The target was an oxidoreductase FAD/NAD(P)-binding domain-containing protein from land plants (Embryophyta), possibly a single domain of it.

Target sequence: MYVQDKIEEYSDEIFKLLDNGVHIYFCGLKGMMPGIQDSLKKVAEQRGESWEQKLSQLKKNKRWHVEVY

Starting nanobody binder, numbered sequentially along the chain: QVQLQESGGGLVQPGGSLRLSCAASGSTSNILSLGWYRQDPGKGRELVALIFHHFFLAYAGSVKGRFTISRDNAKNTVYLEMSSLKPEDTAVYYCNARLIIAPGEHEDFWGQGTQVTVSS

Backbone model:
């Protein structure tokens, strides 16, 4: 099961975490980021939300952190 | 189907440090996330830190920069390194594992809890 499948499987909890002011860190290979972003965008659209707007707010509030190798 | 064994709690002075450990055993291949929650008397459990599938970490804003979650896959153990502890960090800390039991269905498993008390 790929990481994007895991994100879609856990989607409700992930979005609850994002809405509750947590600080998010992604750590891993940079090639994984497009798939992760696509999965989050897909889930946001299913929830009637814009992933681009949510991500922008997370970055503005310095709650989105990426450590890729 | 997963058993969680916590350790490392105790009494510490403000500004001090503790390391909590949670060893997971049983059917661990279906774990989606491992994390730490804490609970004050009369309140629900609140997230402290979470690690999802080795690459996604989440911290409550109140502990960001002071606490670090990590996982040792060889030992199936998750750690919470707590530093710069404050009296408001006093709580029972619970280890949580969330597992997939079927597509779209999850189950939470909890440890017994370990008391952390930050007091002069």
């Amino acid at each position: 099961m790929y990481v994007q499948d895991k994100i879609e499987e856990y989607s409700d909890e992930i979005f609850k975490l994002l809405d509750n002011g947590v600080h998010i860190y992604f750590c891993g290979l940079k090639g994984m980021m497009p798939g992760i972003q696509d999965s989050l965008k897909k889930v946001a659209e299913q929830r009637g939300e814009s992933w681009e707007q949510k991500l922008s707010q997370l970055k503005k509030n310095k709650r989105w952190h990426v450590e890729v190798y | 189907q997963v058993q969680l064994q916590e350790s490392g709690g105790g009494l510490v002075q403000p500004g001090g440090s503790l390391r909590l450990s949670c060893a997971a055993s049983g059917s661990t291949s279906n774990i989606l996330s491992l994390g730490w929650y804490r609970q004050d008397p009369g309140k629900g459990r609140e997230l402290v830190a979470l690690i999802f599938h080795h690459f996604f970490l989440a911290y409550a804003g109140s502990v960001k920069g002071r606490f670090t979650i990590s996982r040792d896959n060889a030992k199936n153990t998750v750690y919470l390194e707590m530093s710069s502890l404050k009296p408001e960090d006093t709580a029972v800390y619970y280890c949580n594992a969330r597992l997939i039991i079927a597509p779209g269905e999850h189950e939470d498993f909890w440890g017994q809890g370990t008391q952390v008390t930050v007091s002069s």

All structures and binding outcomes described here came from computational prediction, and none was measured.

## Trial 1: Y59I

The starting design served as the first template, the best design so far. Y59I replaced a CDR2 tyrosine that lay against target Tyr25 and formed a backbone hydrogen bond with target His23. Predicted binding was unchanged, and the template was retained. Ile59 preserved both interactions, suggesting that this contact with the target's strand did not require an aromatic ring.

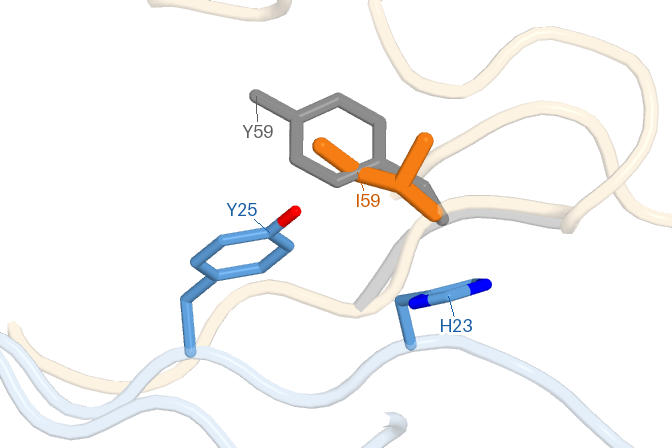
Y59I beside target His23 and Tyr25, with the old side chain in gray, the new one in orange and target residues in blue. In every panel, a dashed line is a polar contact in that particular model; some don't hold up in repeat predictions, and the text doesn't count them.

## Trial 2: R98K and A102T

R98K and A102T were made together in CDR3. Arg98 had packed against target Tyr10 and formed a salt bridge with Glu13, while Ala102 had only grazed target Glu9. The variant was superior by the score and became the template. Lys98 kept the salt bridge and rested on Glu13 instead of Tyr10, Thr102 found no stable partner, and binder Leu57 stopped packing against target Tyr25. These contacts did not explain the gain, and neither mutation could be credited alone.

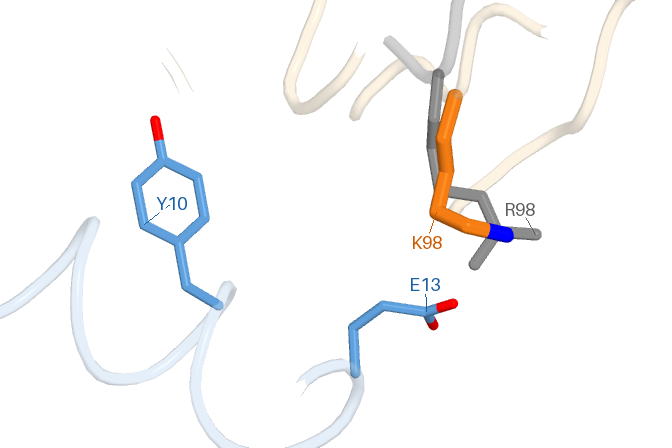
R98K with target Tyr10 and Glu13.

## Trial 3: Y59V

Y59V put a small, branched residue in place of the tyrosine that contacted target His23 and Tyr25. The score was essentially level, so the mutation was set aside. Val59 maintained the backbone bond and the packing, and binder His106 gained contacts with target Glu13. Like isoleucine, valine suits a strand conformation, which may have been sufficient here.

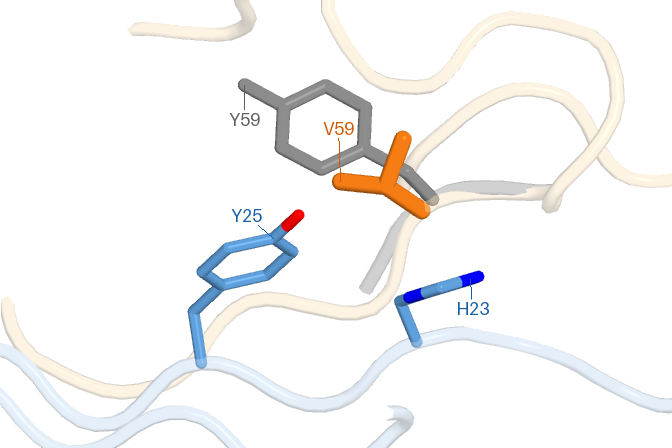
Y59V with target His23 and Tyr25.

## Trial 4: F56W and A58D

F56W and A58D altered two CDR2 residues. Phe56 had nestled among target Ile14, Ile24 and Phe26, and Ala58 had lightly touched target Leu17, Val22, His23 and Ile24. Predicted binding was greatly reduced, and the pair was discarded. The variant could not be placed reliably on the target. A bulkier ring or a charge beside this largely hydrophobic surface could each have been responsible.

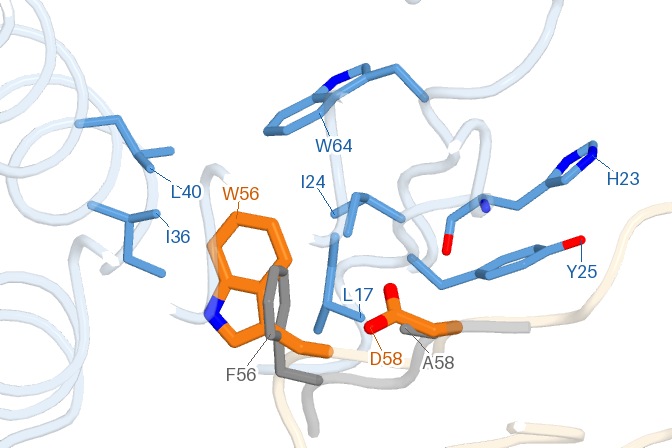
F56W and A58D, with target residues including Leu17, His23, Ile24 and Tyr25.

## Trial 5: F52I and H53K

F52I and H53K changed neighbours in CDR2. Both original residues had contacted target Tyr10, and Phe52 had also reached Glu13 and Leu17. The pair left predicted binding unchanged and was not kept. Ile52 packed against target Tyr10, Ile14 and Leu17, and Lys53 remained on Tyr10. An aliphatic side chain apparently could cover this helical face in place of the phenyl ring, at least alongside Lys53.

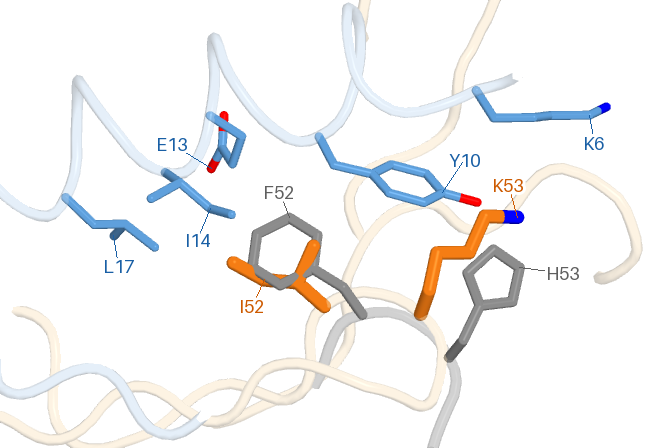
F52I and H53K with target Lys6, Tyr10, Glu13, Ile14 and Leu17.

## Trial 6: F55Y

F55Y added a hydroxyl to a CDR2 ring that lay on target Phe26 and Met32, at a residue whose backbone bonded to target Cys27. The variant was comparable by the score, and the template stood. Tyr55 kept Phe26 and the backbone bond while trading Met32 for Val3. The retained six-membered ring probably provided similar packing.

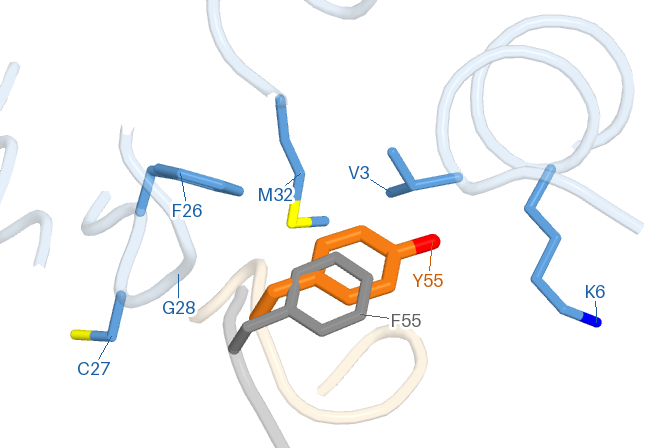
F55Y with target Val3, Phe26, Cys27 and Met32.

## Trial 7: H54P

H54P replaced a CDR2 histidine that made only glancing contact with target Cys27. Predicted binding stayed about the same, and His54 was retained. Pro54 was equally peripheral, suggesting that the side chain contributed little and that the loop could accommodate proline's restricted backbone.

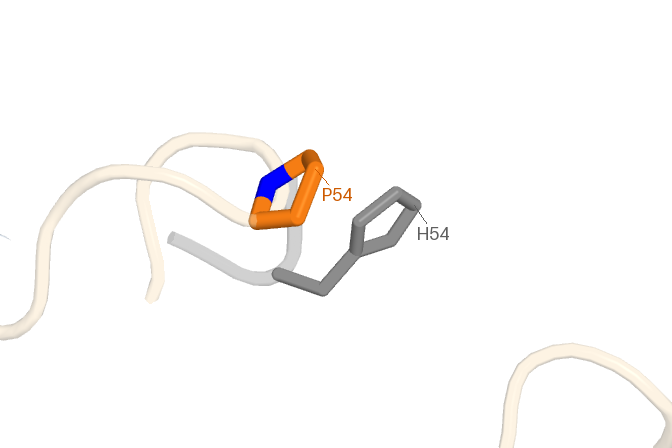
H54P, with no target residue close enough to be drawn.

## Trial 8: F56L and K98N

F56L was combined with K98N. Binder Phe56 had packed against target Ile14, Ile24 and Phe26, and Lys98 had formed the salt bridge to target Glu13. The score showed no real change, and neither mutation was adopted. Leu56 reached the same hydrophobic partners, whereas Asn98 lost the salt bridge and only skimmed target Tyr10. Binder Phe55 and Leu57 gained packing on target Ile7 and Cys27, respectively. Leucine thus seemed adequate and the salt bridge dispensable, although opposing effects could have cancelled.

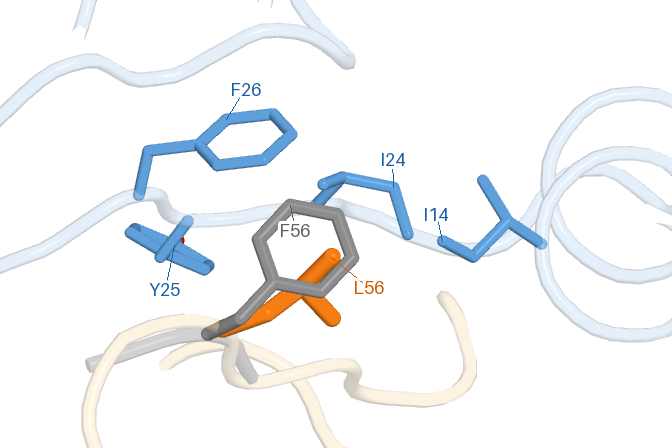
F56L with target Ile14, Ile24, Tyr25 and Phe26.

## Trial 9: L57T

L57T changed a CDR2 residue whose remaining contact was a backbone hydrogen bond with target Tyr25. Predicted binding was improved, and this variant became the template. Thr57 kept that bond. Binder Phe55 gained target Lys6, Phe56 gained Leu17, and Thr102 formed a backbone hydrogen bond to Tyr10. Meanwhile, binder Phe52 and His53 left Tyr10, and Leu47 left Val22. Threonine favors extended backbones and may have steadied the pairing with the target's strand.

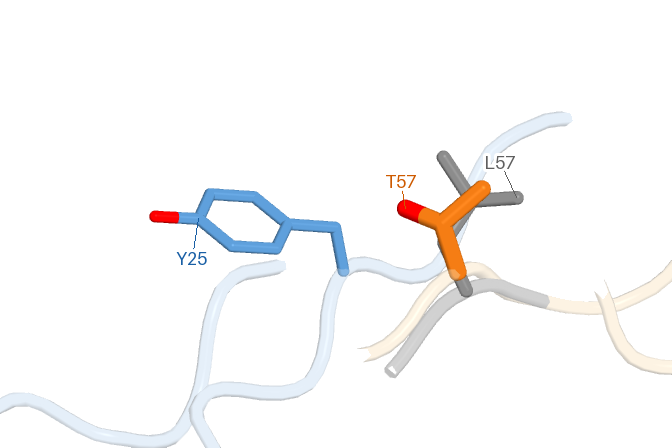
L57T with target Tyr25.

## Trial 10: F55H

F55H introduced a smaller, more polar ring where binder Phe55 now touched target Val3 and Lys6 and bonded through its backbone to Cys27. The variant was inferior by the score and was dropped. His55 bonded to and packed against Cys27 but lost Val3 and Lys6. The binder shifted, and its Phe56, Ala58 and Ile100 lost target Leu17, Val22 and Tyr10, respectively, although new contacts formed elsewhere. Histidine probably offered too little nonpolar surface.

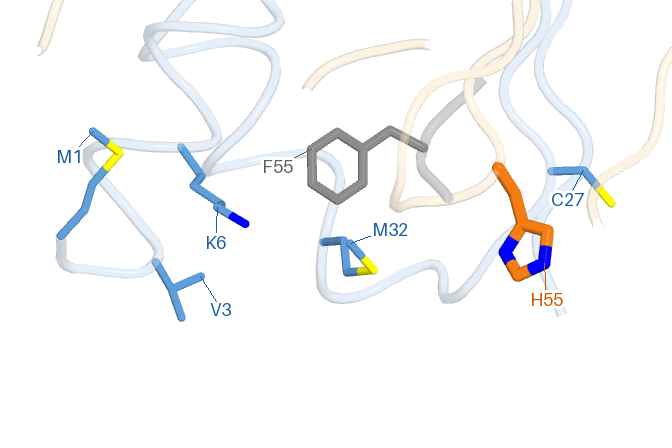
F55H with target Val3, Lys6, Cys27 and Met32.

## Trial 11: F56D

F56D placed a carboxylate where the binder's phenyl ring had been surrounded by target Ile14, Leu17, Ile24 and Phe26. Predicted binding was sharply reduced, so Phe56 stayed. No dependable binding arrangement emerged. Aspartate would both remove hydrophobic packing and bury a charge among nonpolar residues, a likely cause of the loss.

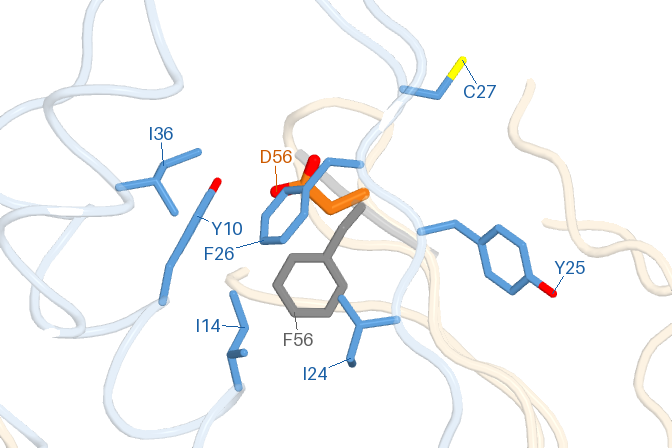
F56D with target residues including Ile14, Ile24 and Phe26.

## Trial 12: F52Y and K98R

F52Y was paired with K98R, which restored the starting arginine. In the template, Phe52 rested on target Ile14 and Lys98 scarcely reached target Glu13. The result was far inferior by the score and was not carried forward. Tyr52 contacted Tyr10, Glu13 and Leu17 instead of Ile14, and Arg98 formed a salt bridge with Glu13. The binder moved, with its Phe55 leaving target Val3 and Lys6 and its Ile100 leaving Tyr10. The salt bridge evidently could not offset this rearrangement, which either mutation might have caused.

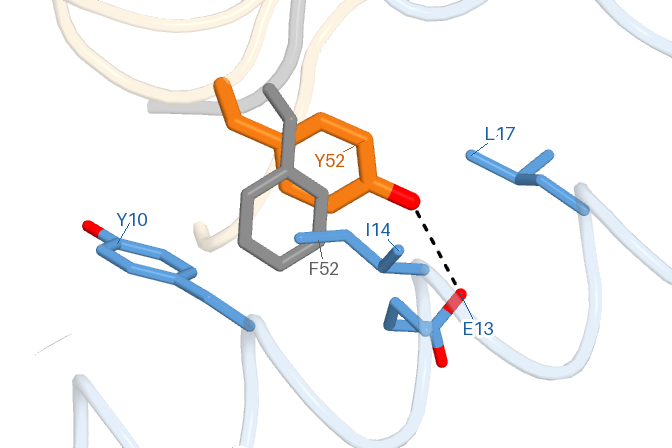
F52Y with target Tyr10, Glu13, Ile14 and Leu17.

## Trial 13: G104N

G104N added a side chain to a CDR3 glycine whose backbone was hydrogen-bonded to target Tyr10. Predicted binding was reduced, and the template was kept. Asn104 lost that bond and only brushed target Glu9. Binder Ile100 and Thr102 also lost their Tyr10 contacts, although Leu32 and Phe52 made new ones with the target helix. Glycine's small size or backbone freedom may have allowed the loop to close around Tyr10.

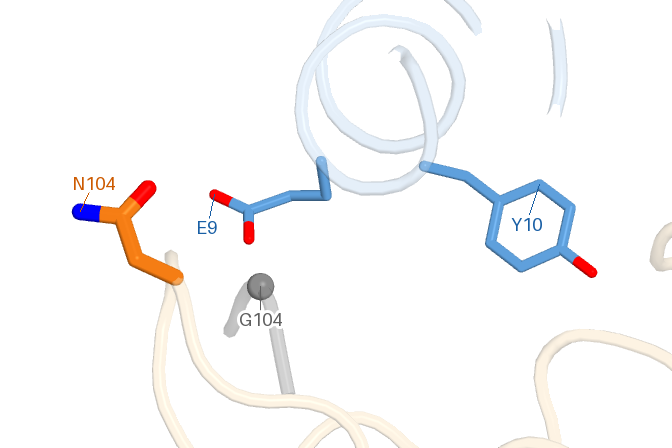
G104N with target Glu9 and Tyr10.

## Trial 14: G104D

G104D substituted an acidic residue for the same glycine bonded to target Tyr10. This variant proved inferior by the score, and Gly104 remained. Asp104 had no persistent target contact, binder Thr102 and Glu105 lost their backbone bonds to Tyr10, and His106 stopped packing on target Glu13. Repulsion from the target's glutamates was possible, but neutral asparagine had also been unfavorable, pointing to loop shape as the shared cause.

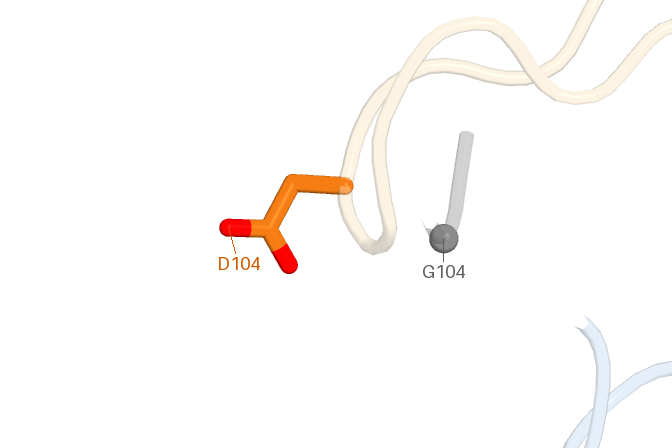
G104D, with the old binder laid onto the new pose and no target residue close enough to be drawn.

## Trial 15: L32Y and F52L

L32Y in CDR1 accompanied F52L in CDR2. Leu32 had lain against target Tyr10, and Phe52 against target Ile14. Together they reduced predicted binding and were discarded. Tyr32 touched Tyr10 and Glu13, and Leu52 kept Ile14, but binder Phe56 lost both Ile14 and Leu17. Looser packing around Phe56 may have outweighed new contacts made by binder His53 and Phe55. The individual mutations were not separated.

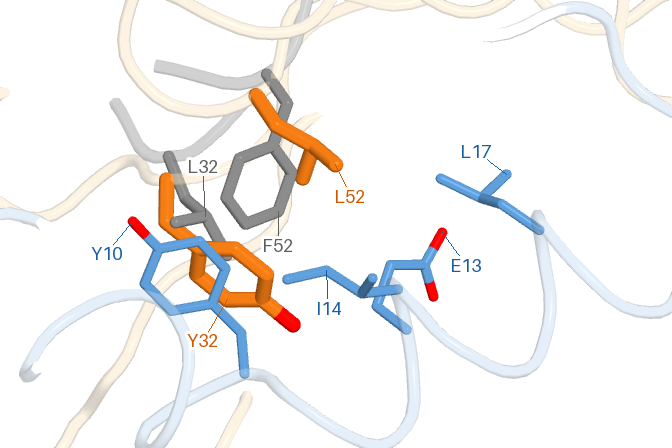
F52L and L32Y with target Tyr10, Glu13, Ile14 and Leu17.

## Trial 16: H53F

H53F replaced a CDR2 histidine that by now only grazed target Lys6. The variant was superior by the score and was adopted as the template. Phe53 packed against target Tyr2 and Lys6. Binder Phe55 gained target Ile7 and Phe26 while giving up Lys6 and its backbone bond with Cys27, and Pro103 reached target Glu9. The larger nonpolar ring probably covered the start of the target helix more effectively.

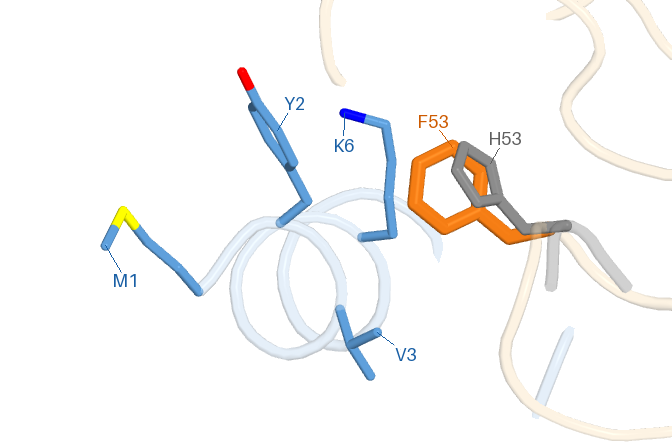
H53F with target Met1, Tyr2, Val3 and Lys6.

## Trial 17: F55H

F55H was tested on the new template, where binder Phe55 contacted target Val3, Ile7 and Phe26. Predicted binding was again reduced, and the mutation was rejected. His55 packed against target Phe26 and Met32 and hydrogen-bonded to the Cys27 backbone. However, the binder shifted, its Phe53 left target Tyr2, and its Phe52 and Phe56 left Ile14. The added polar contacts apparently did not repay the lost hydrophobic packing.

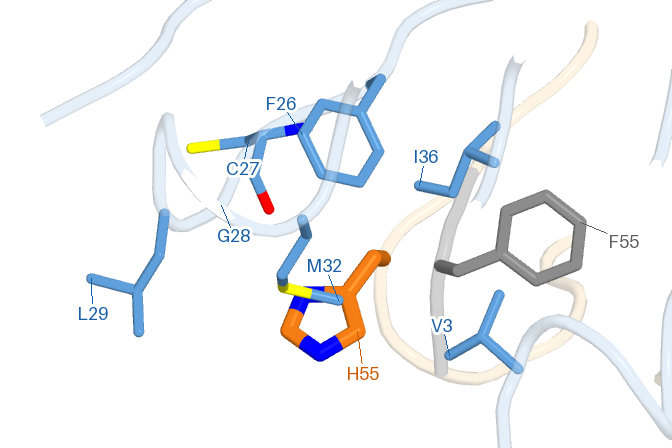
F55H with target residues including Val3, Phe26, Cys27 and Met32.

## Trial 18: F56Y

F56Y added a hydroxyl to the binder ring enclosed by target Ile14, Leu17, Ile24 and Phe26. By the score the variant was markedly inferior, and it was not retained. Tyr56 kept the same partners and binder Phe55 regained its bond with target Cys27, but Phe52 lost target Ile14 and Ile100 lost Lys6 and Tyr10. The contacts alone did not account for so large a drop. A hydroxyl without room or a bonding partner in the nonpolar pocket was a plausible cause.

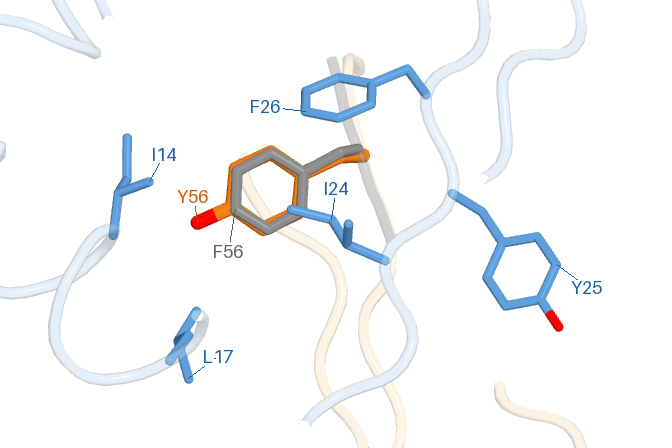
F56Y with target Ile14, Leu17, Ile24, Tyr25 and Phe26.

## Trial 19: L50F and I101L

L50F in CDR2 was combined with I101L in CDR3. Leu50 had packed against target Leu17, and Ile101 had made marginal contact with target Tyr10. Predicted binding was strongly reduced, leaving the template in place. Neither new residue held a stable target contact. Binder Phe52 moved from target Ile14 to Leu17, Phe53 moved from Tyr2 to Ile7 and Tyr10, and Phe55 lost Ile7. The bulkier Phe50 may have disturbed its neighbours, though an effect of Leu101 could not be excluded.

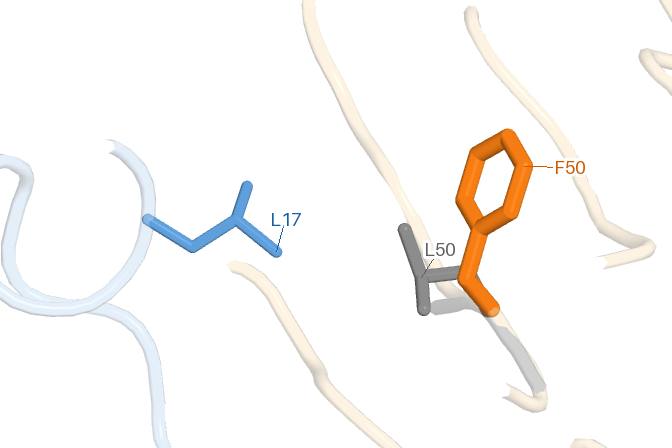
L50F with target Leu17.

## Final design and target preferences

The best design came from trial 16 and carried H53F, L57T, R98K and A102T. It was far superior to the starting design by the score, and its interface was predicted with moderate confidence.

Final sequence: QVQLQESGGGLVQPGGSLRLSCAASGSTSNILSLGWYRQDPGKGRELVALIFFHFFTAYAGSVKGRFTISRDNAKNTVYLEMSSLKPEDTAVYYCNAKLIITPGEHEDFWGQGTQVTVSS

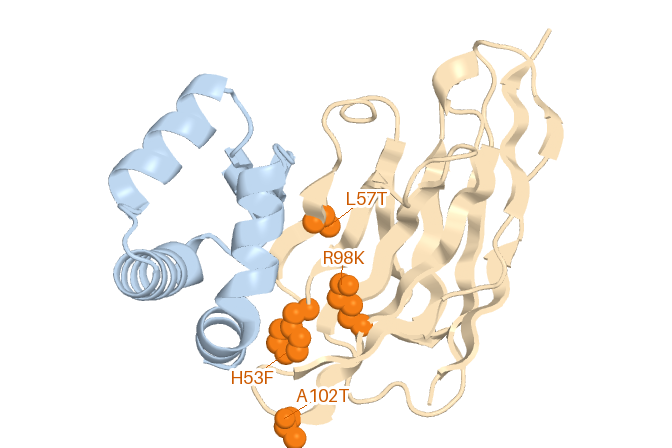
The whole final complex, with the target in pale blue, the binder in pale orange and side chains that differ from the start as orange spheres.

The predictions favored a hydrophobic CDR2 spanning the target's helix and strand. Binder position 56 was especially sensitive and called for a nonpolar side chain against target Ile14, Leu17, Ile24 and Phe26. Phenylalanine suited it, and leucine was tolerated in a paired mutation. Position 55 favored a six-membered aromatic ring near target Val3, Ile7 and Phe26, and position 53 favored phenylalanine against Tyr2 and Lys6. Binder Leu50 and Phe52 completed this surface on target Leu17 and Ile14.

Along the target's strand, binder positions 57 and 59 supplied backbone hydrogen bonds to Tyr25 and His23. Threonine was preferred to leucine at 57, while tyrosine, isoleucine and valine all served at 59. In CDR3, the predictions favored glycine at 104, within a loop that surrounded target Tyr10 with backbone bonds and packing from Ile100 and His106. A salt bridge from position 98 to target Glu13 did not appear essential.

The predictions argued against aspartate or tyrosine at binder position 56, histidine at 55, and asparagine or aspartate at 104. They also disfavored the pairs F56W with A58D, F52Y with K98R, L32Y with F52L, and L50F with I101L, without identifying the responsible member. Overall, preserving hydrophobic packing and the CDR3 contacts with target Tyr10 appeared more valuable than adding polar bonds.